The target was a bacterial protein containing an RNase H type-1 domain, and the chain used may represent only that domain. Its sequence was: MNELELYVDGASKGNPGPAGVGVVICRGKETVKNISSYIGKNTNNAAEYTALIYALEEALALKADKLKIYTDSELVYRQIRQEYKVKNPVIAGLYARARRLMQAFRDVSVVYIPRGENRGADKLANLAVKNALGPAGLVR

The site comprised two helical stretches, the loops that follow them and one strand residue, a surface mixing small hydrophobic side chains with charged ones. The binder was a nanobody, which began as: QLQLVESGGGLVQAGGSLRLSCTASGSTFLMGWFRQGPGKEREFVAVIWRGASNTYYVDSVKGRFTISRDNAKNTLYLQMNSLKSEDTAVYYCAASKGKNSPLDYWGKGTRVTVSS

Modelled complex:
């Protein structure tokens, strides 16, 4: 049984604006993967969903079968739980992608957490934006 | 015990095409392709669900790679076009046996080398 914990966060400079995703993947207390990726111009909510999608794709590559997903986005949390309607067409497309990927796992749960408990993913998302806008950090 | 056997790997020049196959010893629900390049971690490429032409691709291969399956033959395919040197990897087939089951079954892989 391969259980993973996925911390996801999106960041944008403007809404829409230059956006990044941050993902921290843990197995127990061990961090097994970090993702920091610039995703171009996006809204805050689109970046949050894209972070979720990137985390789910990585979880497949890590052979995970049970996932616990942590987000500080109430919109993502409520929409994935089907408590909020998905009205925006761009978000509806991202939502559908995320829901489809979630079907590839035995068990997936989403947990809403305070931003202060998601600092790792937040730092990675902001780092991606900073690196894309400033001097190149691409060598890392 | 479900067995998966990949084939179709080889040496190909950049810009070329290659078709990978994966034959399963029994019926499957979800099937997919993953790859591991030299000195890199395994990464997701594409998946396809049984029952519909329901596919999902990682962004880096969209428009170049096509996943398909023949359920009567228990065979998964990956058509790879416009190949780049960064596509050089061992390609792995993976499958699940049932709805809501994880990808528990993996082949041993087939090597694809893209030369400039």
């Amino acid at each position: 049984m391969n259980e993973l914990e996925l911390y996801v966060d999106g960041a944008s400079k403007g809404n829409p604006g230059p956006a990044g995703v941050g993902v921290v993947i843990c197995r127990g207390k061990e961090t097994v993967k970090n993702i920091s990726s610039y995703i171009g111009k996006n809204t805050n909510n689109a970046a949050e969903y894209t972070a979720l999608i990137y985390a789910l794709e990585e979880a497949l590559a890590l052979k995970a079968d049970k996932l616990k997903i942590y987000t500080d986005s109430e919109l993502v949390y409520r929409q994935i739980r089907q408590e909020y309607k998905v009205k925006n067409p761009v978000i509806a497309g991202l939502y559908a992608r995320a829901r489809r990927l979630m079907q590839a796992f035995r068990d997936v749960s989403v947990v809403y957490i305070p931003r202060g408990e998601n600092r790792g993913a937040d730092k990675l998302a902001n780092l991606a934006v900073k690196n894309a806008l400033g001097p190149a950090g691409l060598v890392r | 015990q479900l067995q998966l056997v990949e084939s179709g790997g080889g040496l190909v020049q950049a810009g070329g095409s290659l078709r990978l196959s994966c034959t399963a010893s029994g019926s499957t629900f979800l099937m997919g392709w993953f790859r591991q390049g030299p000195g890199k971690e395994r990464e997701f490429v594409a998946v396809i669900w049984r029952g519909a032409s329901n596919t999902y691709y990682v962004d880096s291969v969209k428009g170049r790679f096509t996943i398909s399956r023949d359920n009567a033959k228990n065979t998964l395919y990956l058509q790879m076009n416009s190949l780049k040197s960064e596509d050089t990897a061992v390609y792995y087939c993976a499958a699940s046996k049932g709805k809501n089951s994880p990808l528990d079954y993996w082949g041993k892989g087939t090597r694809v080398t893209v030369s400039s």

Nothing here was measured: the structures were computed, and every statement about binding was inferred from them. Residues are numbered sequentially along each chain, not by an antibody scheme.

In the starting model, the nanobody's framework residues F34 and F44 lay against the target helix bearing E57, L60 and A61, while its binding loops, CDR1 to CDR3, met the stretch from R97 to R106. Each round mutated the best design so far, the incumbent, and was judged against it.

## Round 1: P102E

P102 in CDR3, which rested on the target loop residues D65 and R106, became glutamate. The mutation was predicted to be strongly deleterious. No reliable complex emerged, but losing proline's rigidity and placing an acid beside D65 could both have contributed.

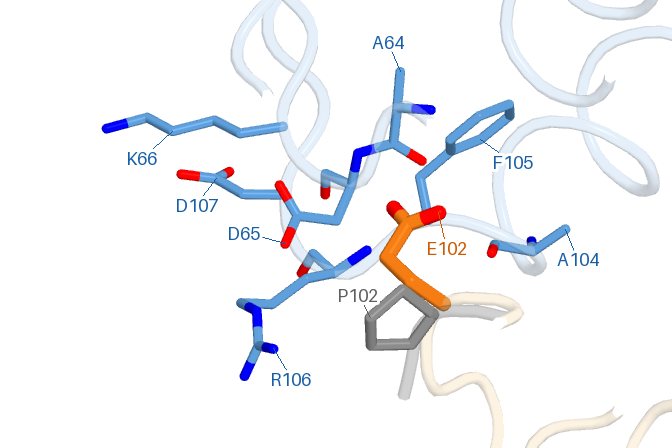
P102E laid onto the incumbent's pose near target D65 and R106, with the old side chain gray, the new one orange and target residues blue. In every panel, a dashed line is a polar contact in that particular model; some don't hold up in repeat predictions, and the text doesn't count them.

## Round 2: L30T

L30T put a smaller, polar side chain in CDR1, where leucine touched target A104. The variant was predicted to bind worse and could not be placed with confidence. Threonine probably covered the alanine's methyl group less well.

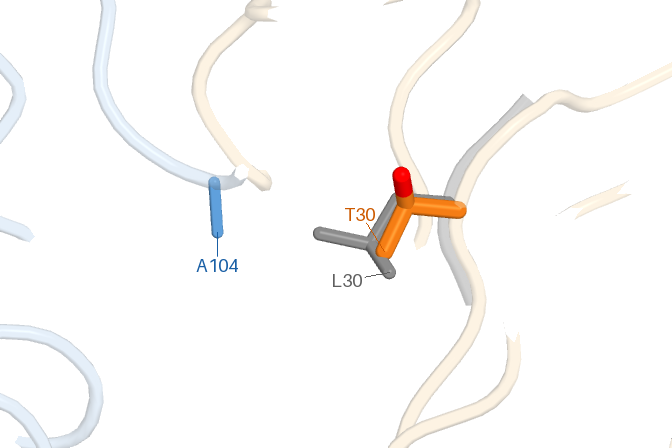
L30T beside target A104.

## Round 3: N100A

The binder's N100, in CDR3, only grazed target Q103, F105 and R106. Replacing it with alanine was expected to reduce affinity sharply, and the binding geometry became uncertain. Such faint contacts did not explain so large an effect.

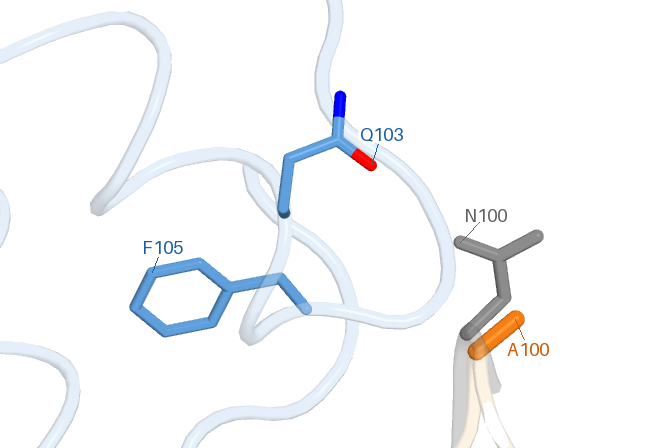
N100A superimposed on the incumbent's pose, with target Q103 and F105.

## Round 4: N100G

The same asparagine, at the fringe of target Q103, F105 and R106, was changed to glycine. Weaker binding was predicted, with no dependable pose. The penalty was milder than alanine's, perhaps because glycine, like asparagine, tolerates backbone angles that most residues disfavor.

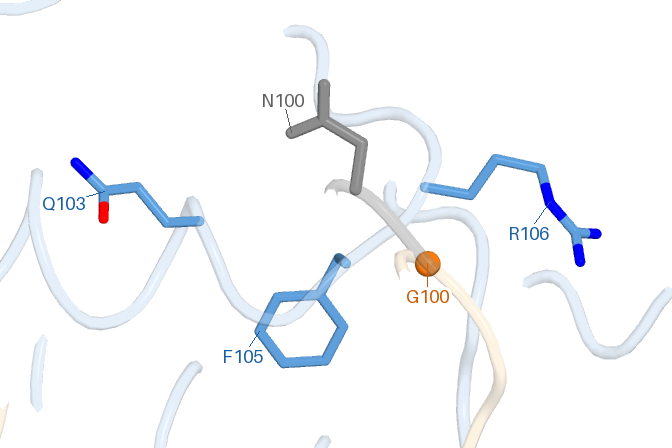
N100G near target Q103, F105 and R106.

## Round 5: N100F

N100F exchanged that lightly touching amide for an aromatic ring. This variant was predicted to bind far worse, and its position on the target was unresolved. With small and large replacements both disfavored, asparagine's polarity or backbone preferences seemed more important than its size.

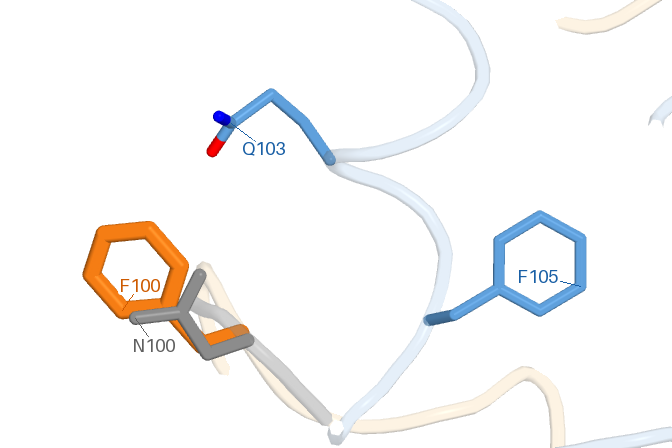
N100F laid onto the incumbent's pose beside target Q103 and F105.

## Round 6: N54T and P102V

N54 in CDR2, which lay against target R100 and hydrogen-bonded to it, became threonine, while the binder's P102, on target D65 and R106, became valine. Together they were predicted to be highly deleterious. No trustworthy pose remained, and either a disturbed hydrogen bond or a loosened CDR3 could have been responsible.

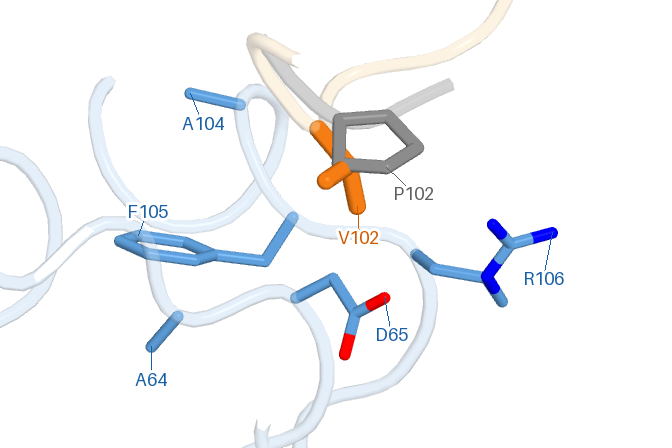
P102V from the double mutant, overlaid on the incumbent's pose near target D65 and R106.

## Round 7: W49Y

At the start of CDR2, W49 leaned on target R100. Its mutation to tyrosine was expected to reduce affinity. The new contacts could not be established, though the smaller ring plausibly offered less surface to the arginine.

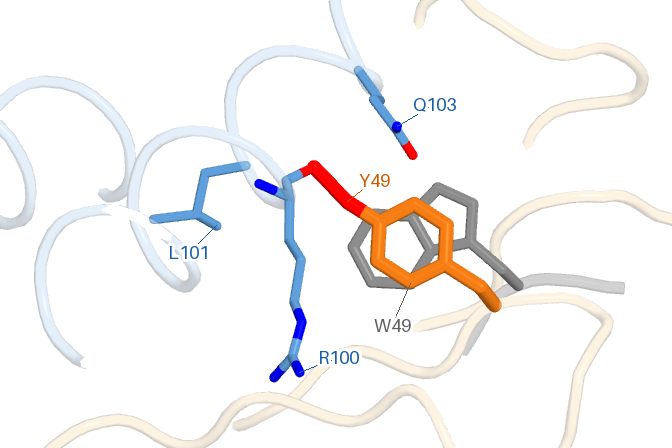
W49Y with target R100, L101 and Q103.

## Round 8: D104W

D104, late in CDR3, brushed target R106 and was replaced by tryptophan. The change was predicted to be neutral and was not kept. The indole made only glancing contact with target K63 and D65, suggesting a peripheral position where neither charge nor bulk counted for much.

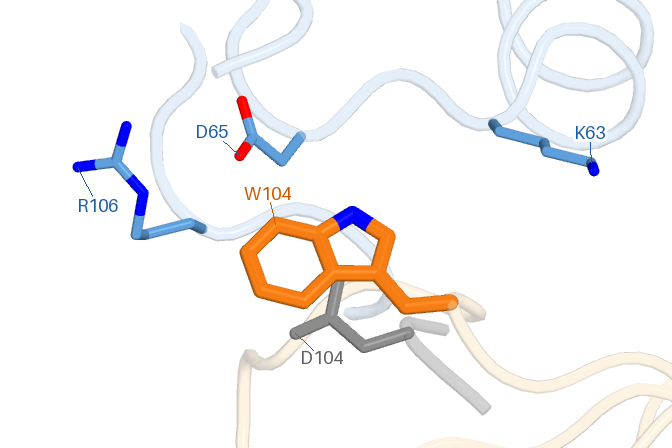
D104W near target K63, D65 and R106.

## Round 9: Y56R

Arginine replaced Y56, just beyond CDR2, whose ring contacted target E57, R97 and L101, with hydrogen bonds to the first two. Much weaker binding was predicted, and no convincing complex formed in the model. Although arginine might have paired with E57, it probably sacrificed ring packing and brought a positive charge too near R97.

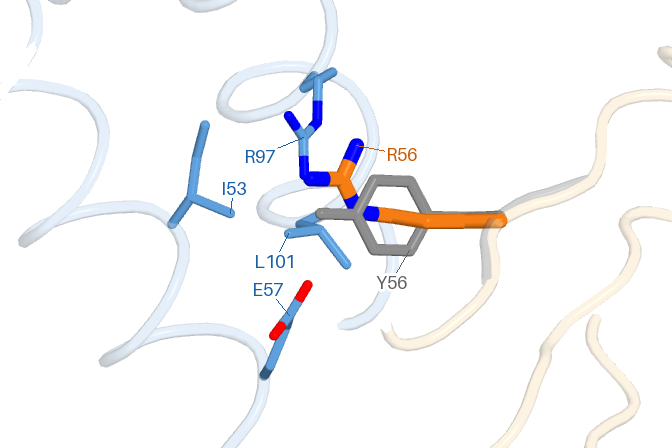
Y56R placed on the incumbent's pose among target I53, E57, R97 and L101.

## Round 10: P102H

Histidine took the place of the CDR3 proline that touched target D65 and R106. The variant was predicted to bind worse, with its pose in doubt. That glutamate and histidine both lost ground suggested a need for proline's compact shape or backbone constraint.

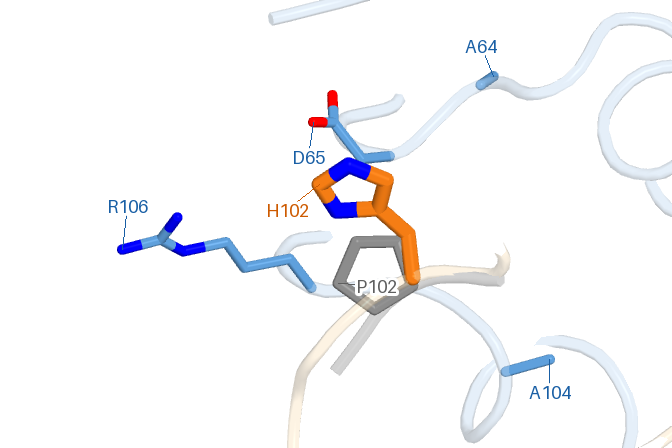
P102H beside target D65 and R106.

## Round 11: L30I

With the starting design still the incumbent, the leucine on target A104 was changed to its isomer, isoleucine. This mutation was expected to enhance affinity greatly, and the variant became the incumbent.

I30 contacted target Q103 as well as A104. The binder's F29 also settled against Q103, and its W49 gained a hydrogen bond to Q103 and packing against target L101. In exchange, binder T55 lost its backbone hydrogen bond to target R100, and target R97 lost a hydrogen bond with binder Y56 and a salt bridge with binder D59. Isoleucine apparently favored a shifted fit centered on Q103. Threonine also branches next to the backbone, so round 2 implied that branching was insufficient without hydrophobic bulk.

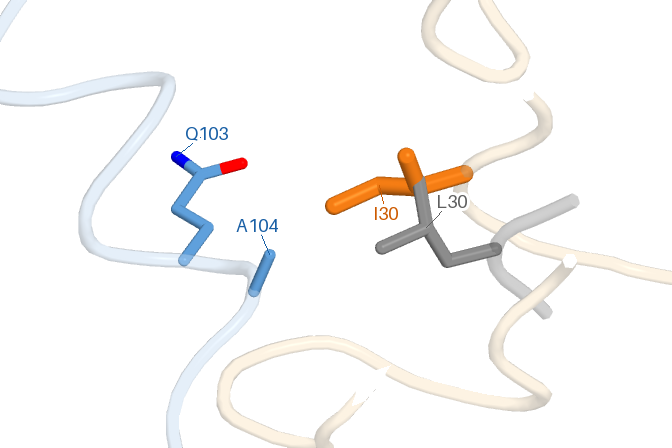
L30I with target Q103 and A104.

## Round 12: N100G

Glycine was tried again at binder N100, which now shared a backbone-to-backbone hydrogen bond with target Q103. The mutation was predicted to be severely deleterious, leaving no reliable pose. Glycine retains the atoms for that bond, so the asparagine side chain may have served to hold the loop in position.

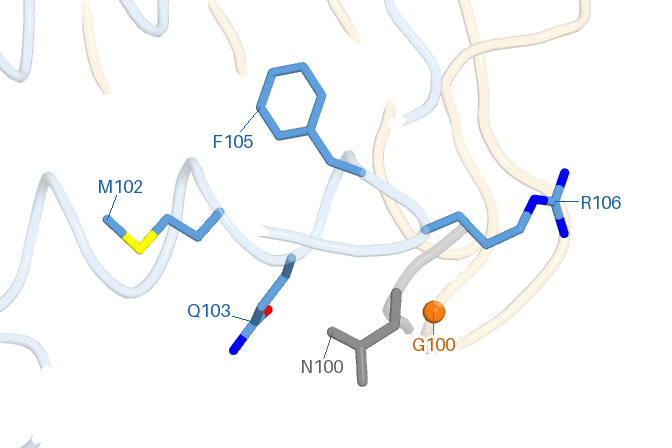
N100G overlaid on the incumbent's pose near target M102, Q103, F105 and R106.

## Round 13: W49E and N100I

W49E removed an indole that lay on target R100 and L101 and hydrogen-bonded to Q103 and the R100 backbone. Alongside it, N100I altered the binder residue paired with the backbone of target Q103. The double mutant was predicted to bind far more weakly and had no well-defined placement. Lost aromatic packing and a distorted CDR3 were both plausible causes, but could not be separated.

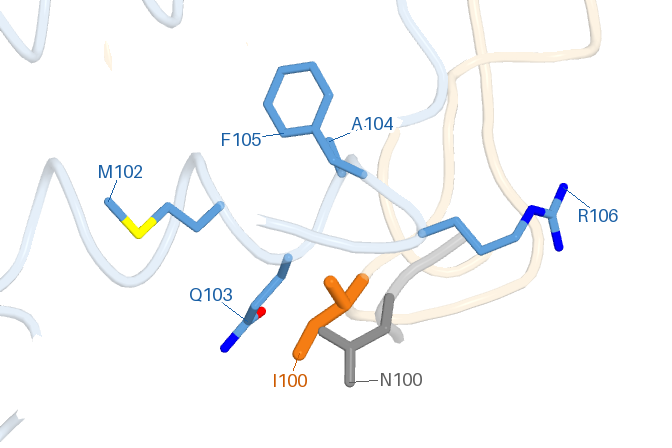
N100I from the double mutant, laid onto the incumbent's pose along target M102 to R106.

## Round 14: S96N and S101Q

Two CDR3 serines became amides: S96, which had no persistent target contact, and S101, whose backbone hydrogen-bonded to that of target Q103. The pair was predicted to be beneficial, and both were carried forward.

N96 and Q101 each skimmed target Q103 and A104, with Q101 also reaching F105, while the binder's L103 gained packing on target A104. Because the new residues touched so lightly, the gain may have come from reshaping the loop. Neither mutation could be credited alone.

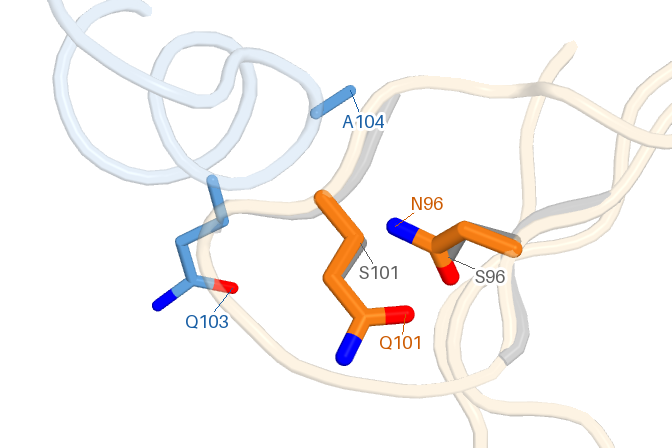
S96N and S101Q near target Q103 and A104.

## Round 15: K99M

K99 in CDR3 rested against target Q103 and was replaced by methionine, similar in length but uncharged. A large reduction in affinity was expected. M99 scarcely reached Q103, and the binder's F29 lost its packing there too. Lysine may therefore have helped organize both loops around the glutamine.

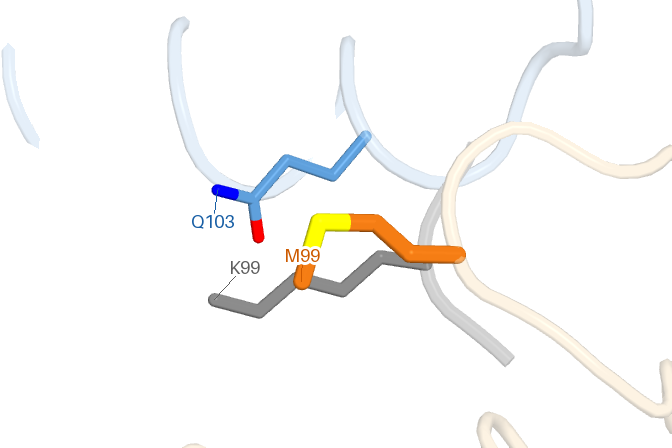
K99M beside target Q103.

## Round 16: G51D

G51D introduced an acid at a CDR2 position with no lasting target contact. The variant was predicted to bind more tightly and replaced the incumbent. Aspartate made no steady contact either, so the contacts left the gain unexplained. A stiffer loop or long-range attraction to the target's arginines was conceivable.

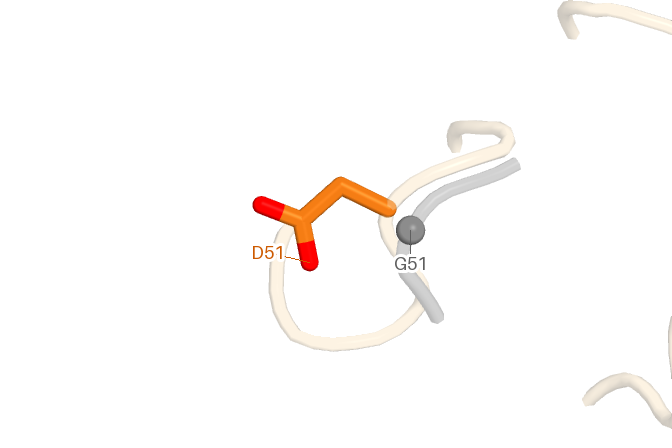
G51D, with no target residue close enough to be drawn.

## Round 17: I30A and N96S

I30A shortened the side chain seated on target Q103 and A104, and N96S restored serine where asparagine had grazed the same pair. The combination was predicted to bind much worse. Neither new residue kept a stable target contact; binder W49 also lost its hydrogen bond to Q103, and binder L103 its packing on A104. Lost bulk at position 30 was a likely contributor, given rounds 2 and 11, but its share was not isolated.

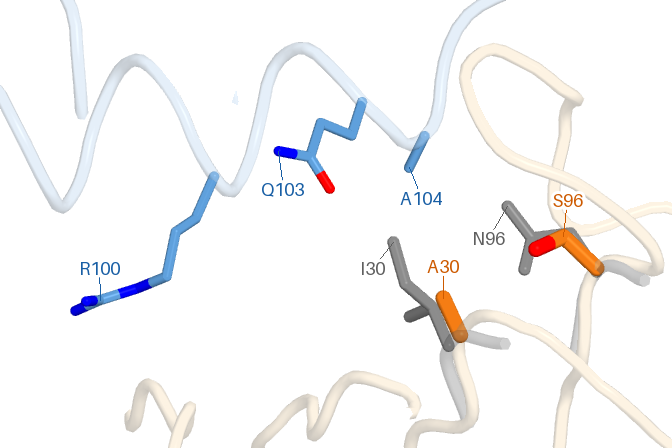
I30A and N96S with target R100, Q103 and A104.

## The resulting design

The best design was that of round 16, carrying L30I, G51D, S96N and S101Q. It was predicted to bind far better than the start, through a confidently modelled interface. Its sequence was: QLQLVESGGGLVQAGGSLRLSCTASGSTFIMGWFRQGPGKEREFVAVIWRDASNTYYVDSVKGRFTISRDNAKNTLYLQMNSLKSEDTAVYYCAANKGKNQPLDYWGKGTRVTVSS

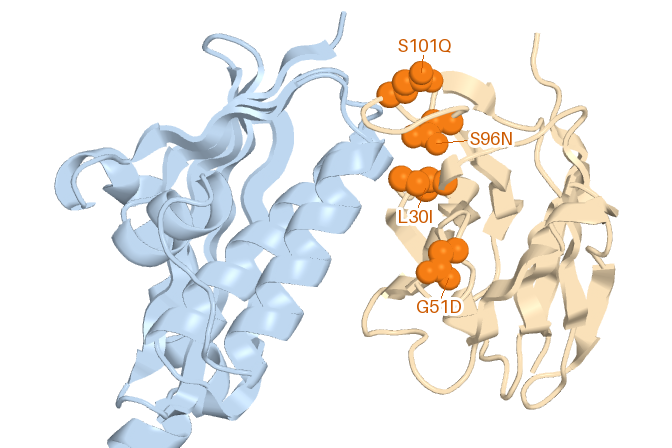
The whole final complex, with the target pale blue, the binder pale orange and side chains that differ from the start as orange spheres.

The predictions favored a binder that closed around target Q103 and A104. This called for hydrophobic isoleucine at binder position 30, supported by F29, K99 and L103, and for a broad tryptophan ring at 49 spanning target R100, L101 and Q103. In CDR3 they favored asparagine at 100, its backbone bonded to target Q103, and proline at 102 against target D65 and R106. Aspartate at 51 and the pair N96 and Q101 were predicted to help despite little or no direct contact.

Tyrosine at binder position 56 bridged the two target helices and hydrogen-bonded to E57. The binder's F34 and F44 covered target L60, its W106 met target K63, and its E41 formed a salt bridge with target K33, although these four were never varied.

The predictions argued against small or polar residues at binder position 30, a smaller ring at 49, arginine at 56, methionine at 99, and every replacement tried at 100 and 102. Sparse contact was a poor guide to what could be changed: binder position 104 tolerated a drastic substitution, whereas position 100 accepted none of those tested.